# Side-chain choices in a minibinder against ribonuclease H

The target was ribonuclease H from *Chitinophaga*.

Target sequence: MINTAAIYTDGSCHPQSGQGAWVAIILTDGGKVVLSGSVQDTTHNRMELSAVIEGIKYVQNNFKDIQHLHIYADSQYVTGLMERQYKLSHANFITSKGTIIRNADMVQELYRLGAQIQLIFTKVKAHQKQGMHINYNIDADKLVRKIMREELRKRAF

Starting binder: QPYKVSEEKRKKLRKIAEELFVELLSKEEIERLSKSMDPEEIQEVANSLSEKFFKLARKKGIKVPEEQIGQIHLLFLNSLYRFLEEYAEEQKKQ

Computed backbone of the complex, before any changes:
């Protein structure tokens, strides 16, 4: 009846080139799916958002009856956006200076998705002293770094 | 596929999880958790029982390969959510 899925995310961007990559590792109680992508002319924060957004979309499109979605994003930027959702939405995504917030397109998409499925952002700290626990953020980081190395090598040749 | 957990295995694991909840959670804890349904508290409880769950699963002969630890832990968390929801629903009716 009730099913919970988990998403472990990471994103990275090389500041000089603007080359970015993102990873989302999706767990269900029956399996694991790995999503990734690379993007040119982007930022670190946009890659962090991309991993979360693409992970949520995949779950909604491929798994029915997911009521709770636990997101392990090692990003204070992303978690801070969720904490400020009420404030930003009531300000129509406009800063006190009258400008549109950074990444407003992706922030609005994230909030729209969160209205459709309960998103539970869980702190990334590993509990390595007791019990069995899994930190797929380590795996996400390794894959993001691999993608970045591959993309930057292409640019050198 | 080494990451897939079969339906038969999941059924066995859910029964083990339910046994653990009945044995180790006090009525006060169950009532508090089922009223709040707070995801952070529920995750903390599942994490605190996780080691015992894996030990009991192994004692009952269920293989726990490294590739499946994450899925099986998520199954345990899902089992706790279901257990609390069923408790809350039963309290409303009788």
């Amino acid at each position: 009846m009730i099913n919970t899925a988990a998403i472990y995310t990471d994103g990275s961007c090389h500041p000089q080139s603007g080359q970015g990559a993102w990873v989302a590792i999706i767990l269900t109680d029956g399996g694991k799916v790995v999503l990734s992508g690379s993007v040119q002319d982007t930022t670190h924060n946009r890659m962090e958002l991309s991993a979360v957004i693409e992970g949520i979309k995949y779950v909604q499109n491929n798994f029915k009856d997911i009521q709770h979605l636990h997101i392990y994003a090692d990003s204070q930027y992303v978690t801070g956006l969720m904490e400020r959702q009420y404030k930003l939405s009531h300000a129509n995504f406009i800063t006190s200076k009258g400008t549109i917030i950074r990444n407003a397109d992706m922030v609005q998409e994230l909030y729209r998705l969160g209205a459709q499925i309960q998103l539970i952002f869980t702190k990334v700290k590993a509990h390595q002293k007791q019990g069995m626990h899994i930190n797929y953020n380590i795996d996400a980081d390794k894959l993001v770094r691999k993608i970045m190395r591959e993309e930057l090598r292409k640019r050198a040749f | 596929q080494p990451y897939k957990v079969s339906e038969e295995k999941r059924k066995k694991l859910r029964k083990i999880a339910e046994e653990l909840f009945v044995e180790l959670l006090s009525k006060e804890e169950i009532e508090r958790l089922s009223k709040s349904m707070d995801p952070e508290e529920i995750q903390e409880v599942a994490n605190s029982l996780s080691e015992k769950f894996f030990k009991l699963a192994r004692k009952k002969g269920i293989k726990v390969p490294e590739e499946q630890i994450g899925q099986i832990h998520l199954l345990f968390l899902n089992s706790l959510y279901r257990f609390l929801e069923e408790y809350a629903e039963e309290q409303k009716k009788q």

All structures and binding outcomes here were computed, and none was measured by experiment.

## Helices 3 and 4 near the target's histidines

In trial 1, L77->A made the binder far less sticky toward the target in the prediction. L77, on binder helix 4, had rested against H70 in a target strand. With alanine, the binder could not be placed reliably, suggesting that a methyl group was too small to support this packing. The starting design remained the running best.

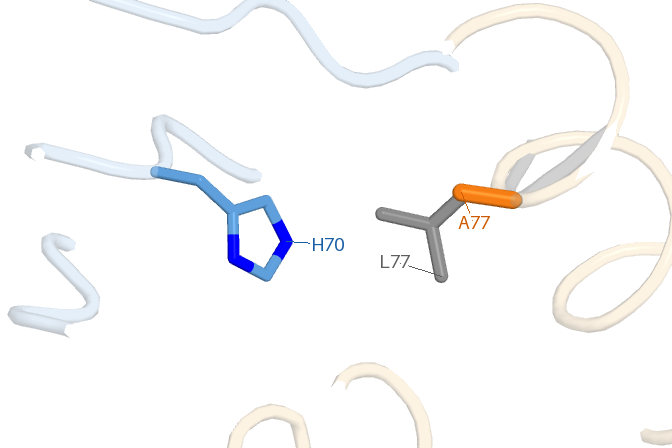
L77->A is shown with the old side chain in gray, the new one in orange and target H70 in blue. Throughout, dashed lines are the polar contacts of just the one model drawn; the text goes by what most predictions agree on, which may be fewer bonds.

According to the structural model, N47->D in trial 2 increased binding and was carried forward. Neither side chain at this helix 3 position touched the target consistently, so direct contacts did not explain the gain. Elsewhere, binder E51 met target M132 and binder Q71 met target L27, while binder Y81 lost its hydrogen bond to target H70.

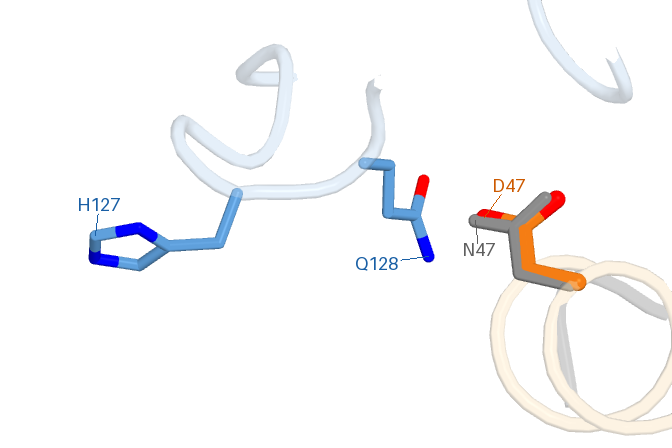
N47->D is shown with target H127 and Q128.

## Along helix 4

Trial 3 tested L74->E, and the predicted verdict was a severely impaired binder. L74 had lain against the target's strand residues A5, L27 and T28, whereas the glutamate variant had no dependable bound arrangement. Burying a carboxylate on this largely nonpolar patch probably cost too much in lost hydration.

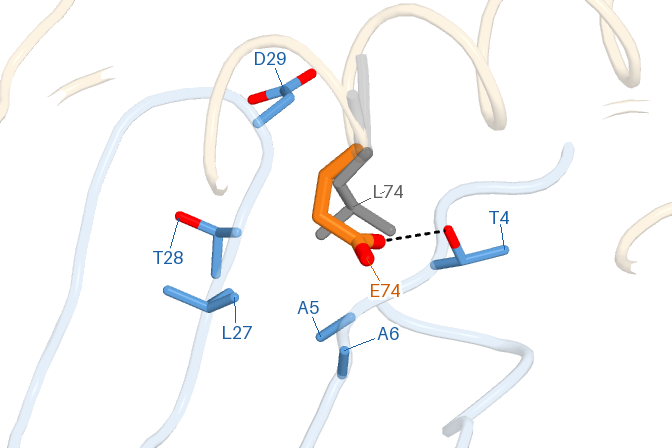
L74->E is shown with target T4, A5, A6, L27, T28 and D29.

The L74->Y variant of trial 4 looked, as modelled, like a much worse binder than the running best. Tyrosine kept target L27, exchanged A5 and T28 for A6 and D29, and hydrogen-bonded to target Y72. However, binder V5 and R10 lost their contacts with target G30, and binder R14 lost its salt bridge to D29. The larger ring apparently fitted only by shifting the binder on the target's D29–G30 loop.

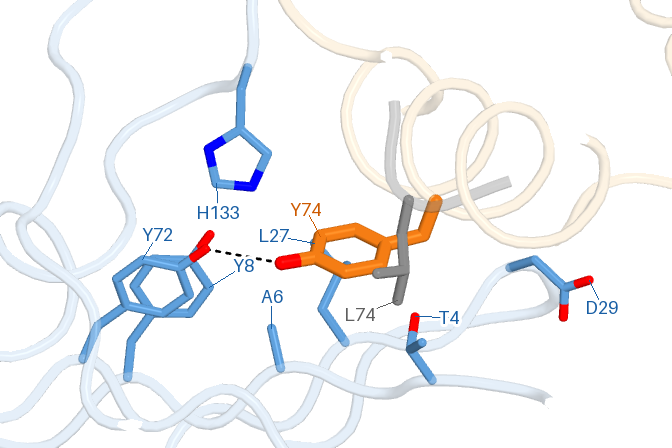
L74->Y is shown with target residues including A6, L27, D29 and Y72.

In trial 5, the binder with Q71->Y was expected to bind far less avidly than the running best. Glutamine had stretched along target L27, T28, D29 and G31, but tyrosine reached only D29. Binder Y3 and Q43 gained contacts, yet V5 lost its backbone hydrogen bond to target G30 and R10 no longer nestled against that loop. A rigid ring seemed less able than glutamine to follow the turn in the target chain.

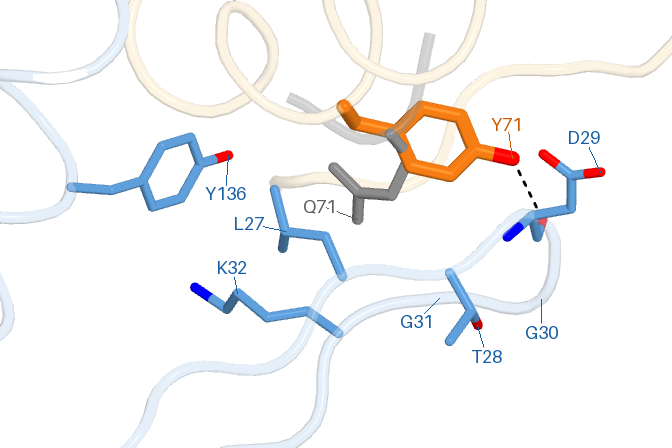
Q71->Y is shown with target L27 through K32 and Y136.

Applied to the running best in trial 6, R82->D strongly disfavored predicted binding. Aspartate retained arginine's contact with target M1 and added a hydrogen bond to the backbone of target I2, while binder Q71 bonded to the backbone of target T28. Once more, V5 lost its bond and R10 its packing at the target's D29–G30 loop. Those distant losses may have outweighed the new bonds.

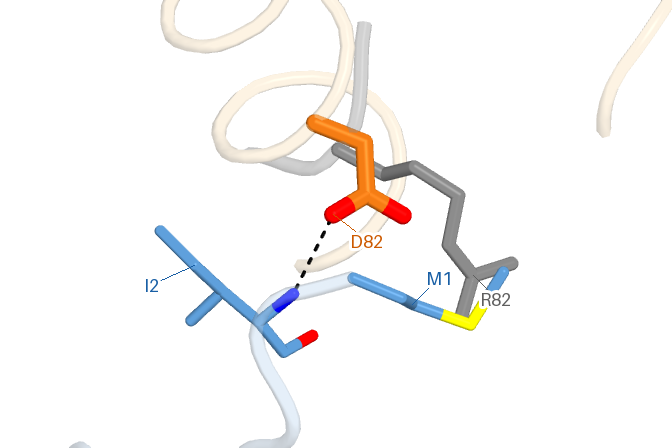
R82->D is shown with target M1 and I2.

In trial 7, I69->E rendered the modelled binder less sticky toward the target. Isoleucine had leaned on target I134, whereas glutamate only grazed M132 and Y136. Other contacts rearranged, and those gained by binder E51 and Q71 in trial 2 disappeared. This end of helix 4 appeared to suit a nonpolar side chain, and the running best still carried only N47->D.

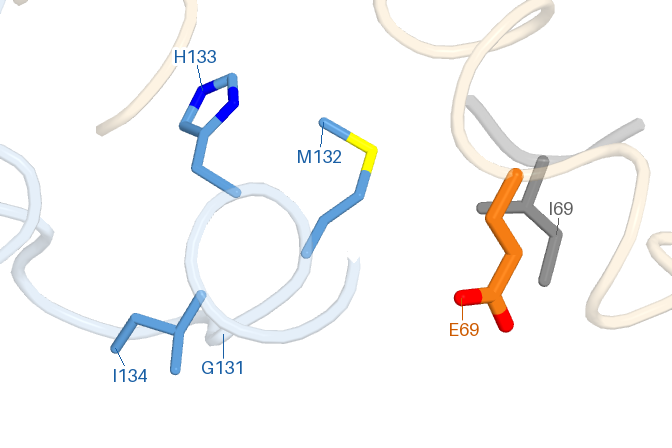
I69->E is shown with target G131, M132, H133 and I134.

## Helix 3 against the target's strands

According to the model, Q43->L in trial 8 increased binding, and the edit joined the running best. Glutamine had hydrogen-bonded to target H70, Y72 and T122; leucine instead settled against H70 and T122. Binder E51 and I69 lost contact with target M132 and I134, respectively. Interface hydrogen bonds must repay the cost of stripping water from polar groups, so nonpolar packing may have been the better bargain here.

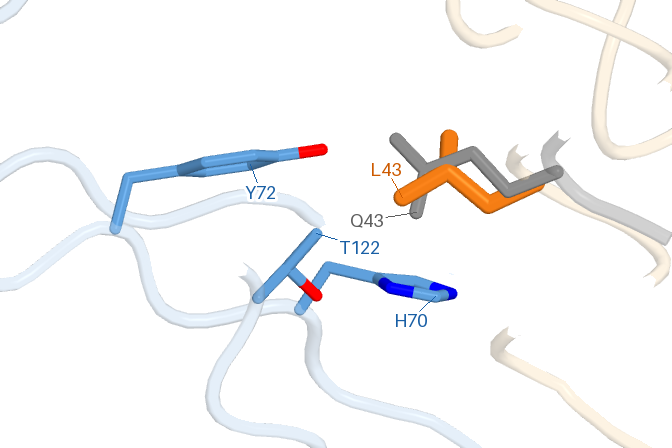
Q43->L is shown with target H70, Y72 and T122.

## Around the target's D29–G30 loop

Trial 9 tested L75->V, and the computed verdict was an improved binder, which became the running best. Both side chains touched target D29 from helix 4, and binder R14 lost its salt bridge to that residue. The shorter valine may have accommodated the loop more comfortably, although the contacts alone did not account for the gain.

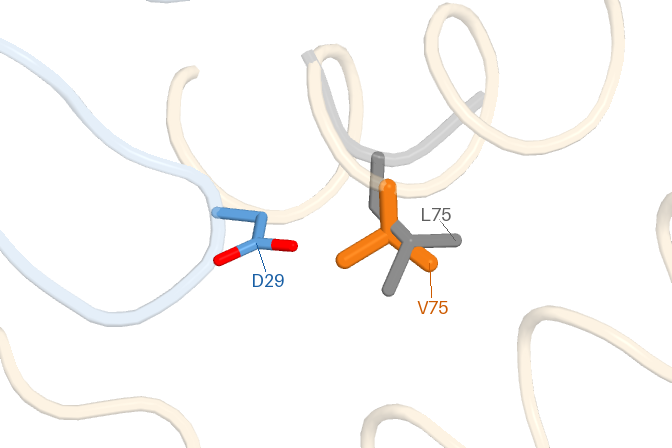
L75->V is shown with target D29.

In the prediction for trial 10, the R10->M variant looked like a far worse binder than the running best. From helix 1, arginine had lain across target D29 and G30 and formed a salt bridge with D29. Methionine still touched D29 but offered no complementary charge, and the bond between binder V5 and target G30 also vanished. A long side chain alone seemed insufficient.

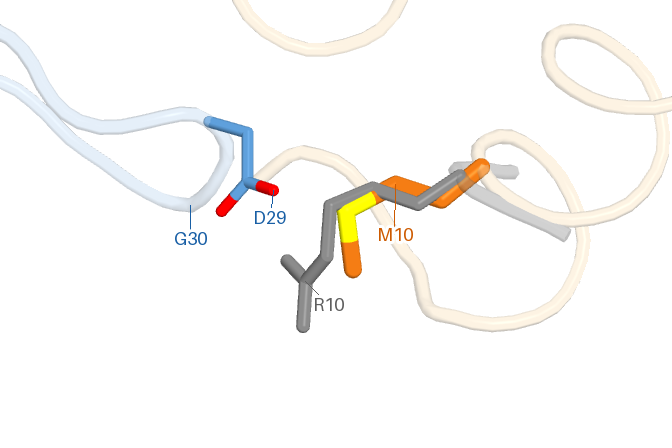
R10->M is shown with target D29 and G30.

The binder with R10->E, in trial 11, was predicted to bind much less avidly than the running best. Glutamate made no lasting target contact, and binder V5 again lost its bond to target G30, despite new contacts from binder K4, L43 and Y81. Repulsion from target D29 was plausible, but since neutral methionine also fared badly, the missing positive charge was the simpler shared explanation.

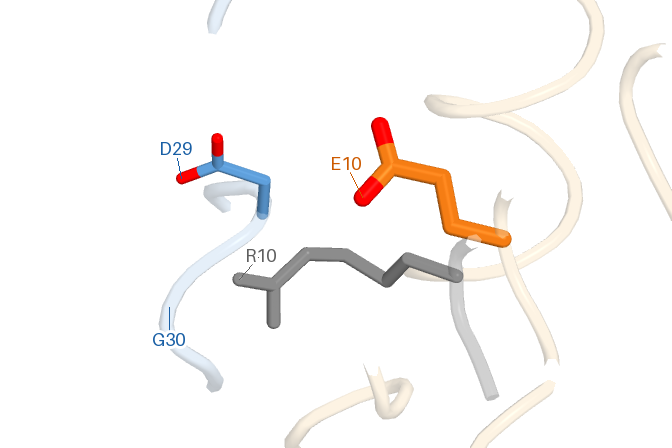
R10->E is shown with target D29 and G30.

Applied to the running best in trial 12, V5->N heavily disfavored computed binding. V5, in the binder's N-terminal loop, had formed a backbone-to-backbone hydrogen bond with target G30; asparagine held no stable contact. Binder Y3 left target K32, and binder R14 replaced R10 in the salt bridge to target D29. Because asparagine has the same backbone groups, valine's side chain probably mattered by keeping the loop in position.

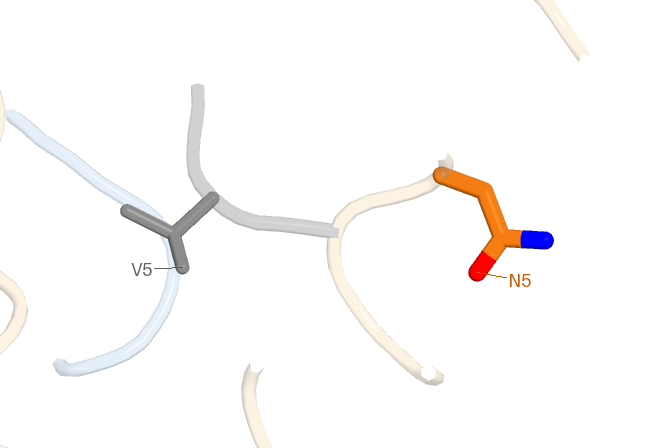
V5->N is shown with the old binder laid onto the new pose and no target residue near enough to draw.

## The flanks of the interface

In trial 13, H73->I left the binder less sticky toward the target, as predicted against the running best. Both side chains met target M132 from helix 4. Binder I69 regained target I134, but binder D47 lost a hydrogen bond to target H133 that the running best had by then acquired. Histidine may have supported that polar arrangement in a way isoleucine could not.

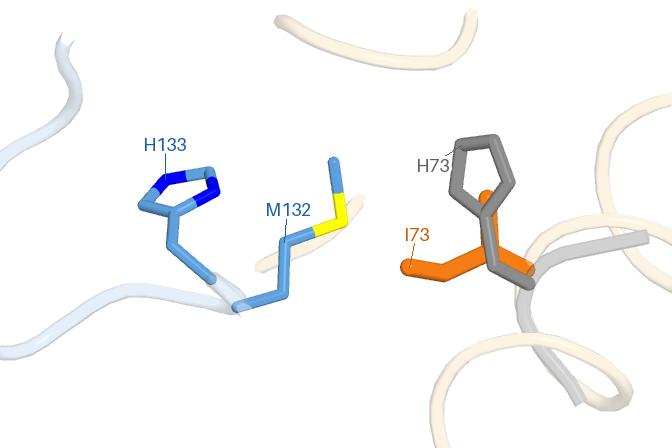
H73->I is shown with target M132 and H133.

According to the structural model, E85->M in trial 14 left binding essentially unaffected, and it was not retained. On helix 4, methionine preserved glutamate's packing against target M1 and I2 but lacked its hydrogen bond to the I2 backbone. That bond apparently offered little net benefit.

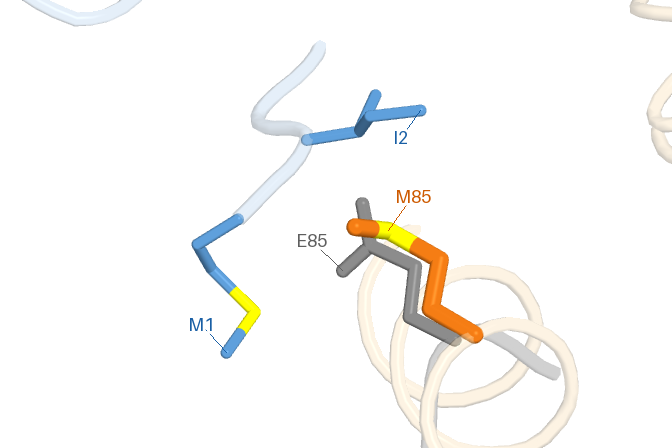
E85->M is shown with target M1 and I2.

Trial 15 tested E66->H, and the predicted verdict was a roughly equivalent binder, leaving the running best unchanged. In the loop before helix 4, glutamate had brushed target N135 and Y136, and histidine brushed only Y136. Such glancing contact probably placed few demands on the side chain.

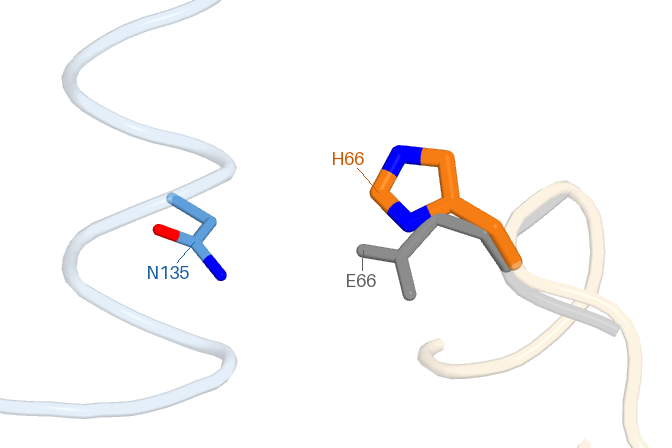
E66->H is shown with target N135.

As modelled in trial 16, the E40->K variant looked neither better nor worse than the running best and was set aside. Both side chains rested against target I120 from helix 3, and lysine added a hydrogen bond to the backbone of target F121. Binder L43 gained target Y72, while binder L77 lost target T4. Tolerance of either charge suggested that the hydrocarbon stem common to both residues supplied the packing.

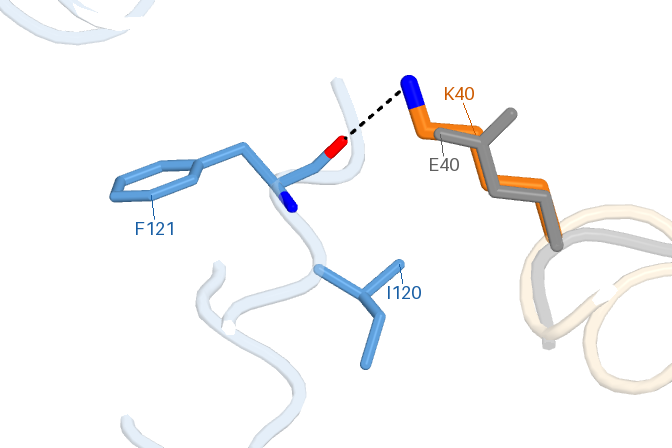
E40->K is shown with target I120 and F121.

## The whole interface

The overall best design carried N47->D + Q43->L + L75->V. Its interface was modelled with confidence, and it was predicted to bind far better than the start.

Final binder: QPYKVSEEKRKKLRKIAEELFVELLSKEEIERLSKSMDPEEILEVADSLSEKFFKLARKKGIKVPEEQIGQIHLVFLNSLYRFLEEYAEEQKKQ

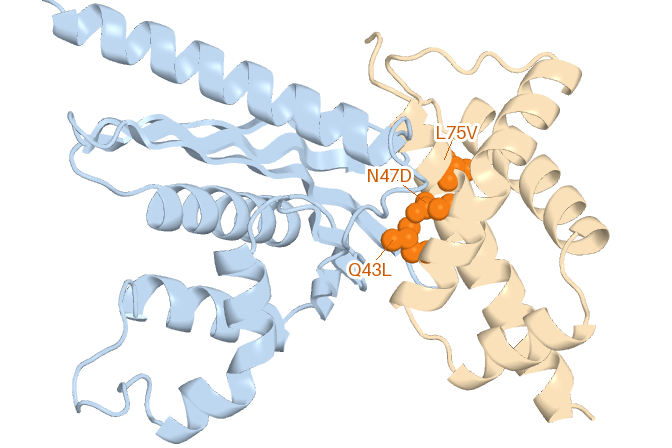
The final complex is shown with the target in pale blue, the binder in pale orange and the side chains changed by N47->D + Q43->L + L75->V as orange spheres.

The predictions favored a binder that held the target's D29–G30 loop, with a positive R10 paired with D29, V5 presenting its backbone to G30, and flexible Q71 and compact V75 alongside. Against the target's strands, they favored leucine at binder positions 43, 74 and 77. Near target M132 to Y136, they preferred nonpolar I69, polar H73 and acidic D47 on the binder, and beside target M1 they preferred R82 to aspartate. Binder N78 and Y81 hydrogen-bonded to target strands but were never varied, while positions 40, 66 and 85 tolerated the replacements tried.

The predictions argued against acidic residues at binder positions 10, 69, 74 and 82, tyrosine at 71 or 74, alanine at 77, asparagine at 5, isoleucine at 73 and an uncharged methionine at 10. Every variant that lost the backbone bond to target G30 was predicted to bind far worse, whatever contacts it gained elsewhere.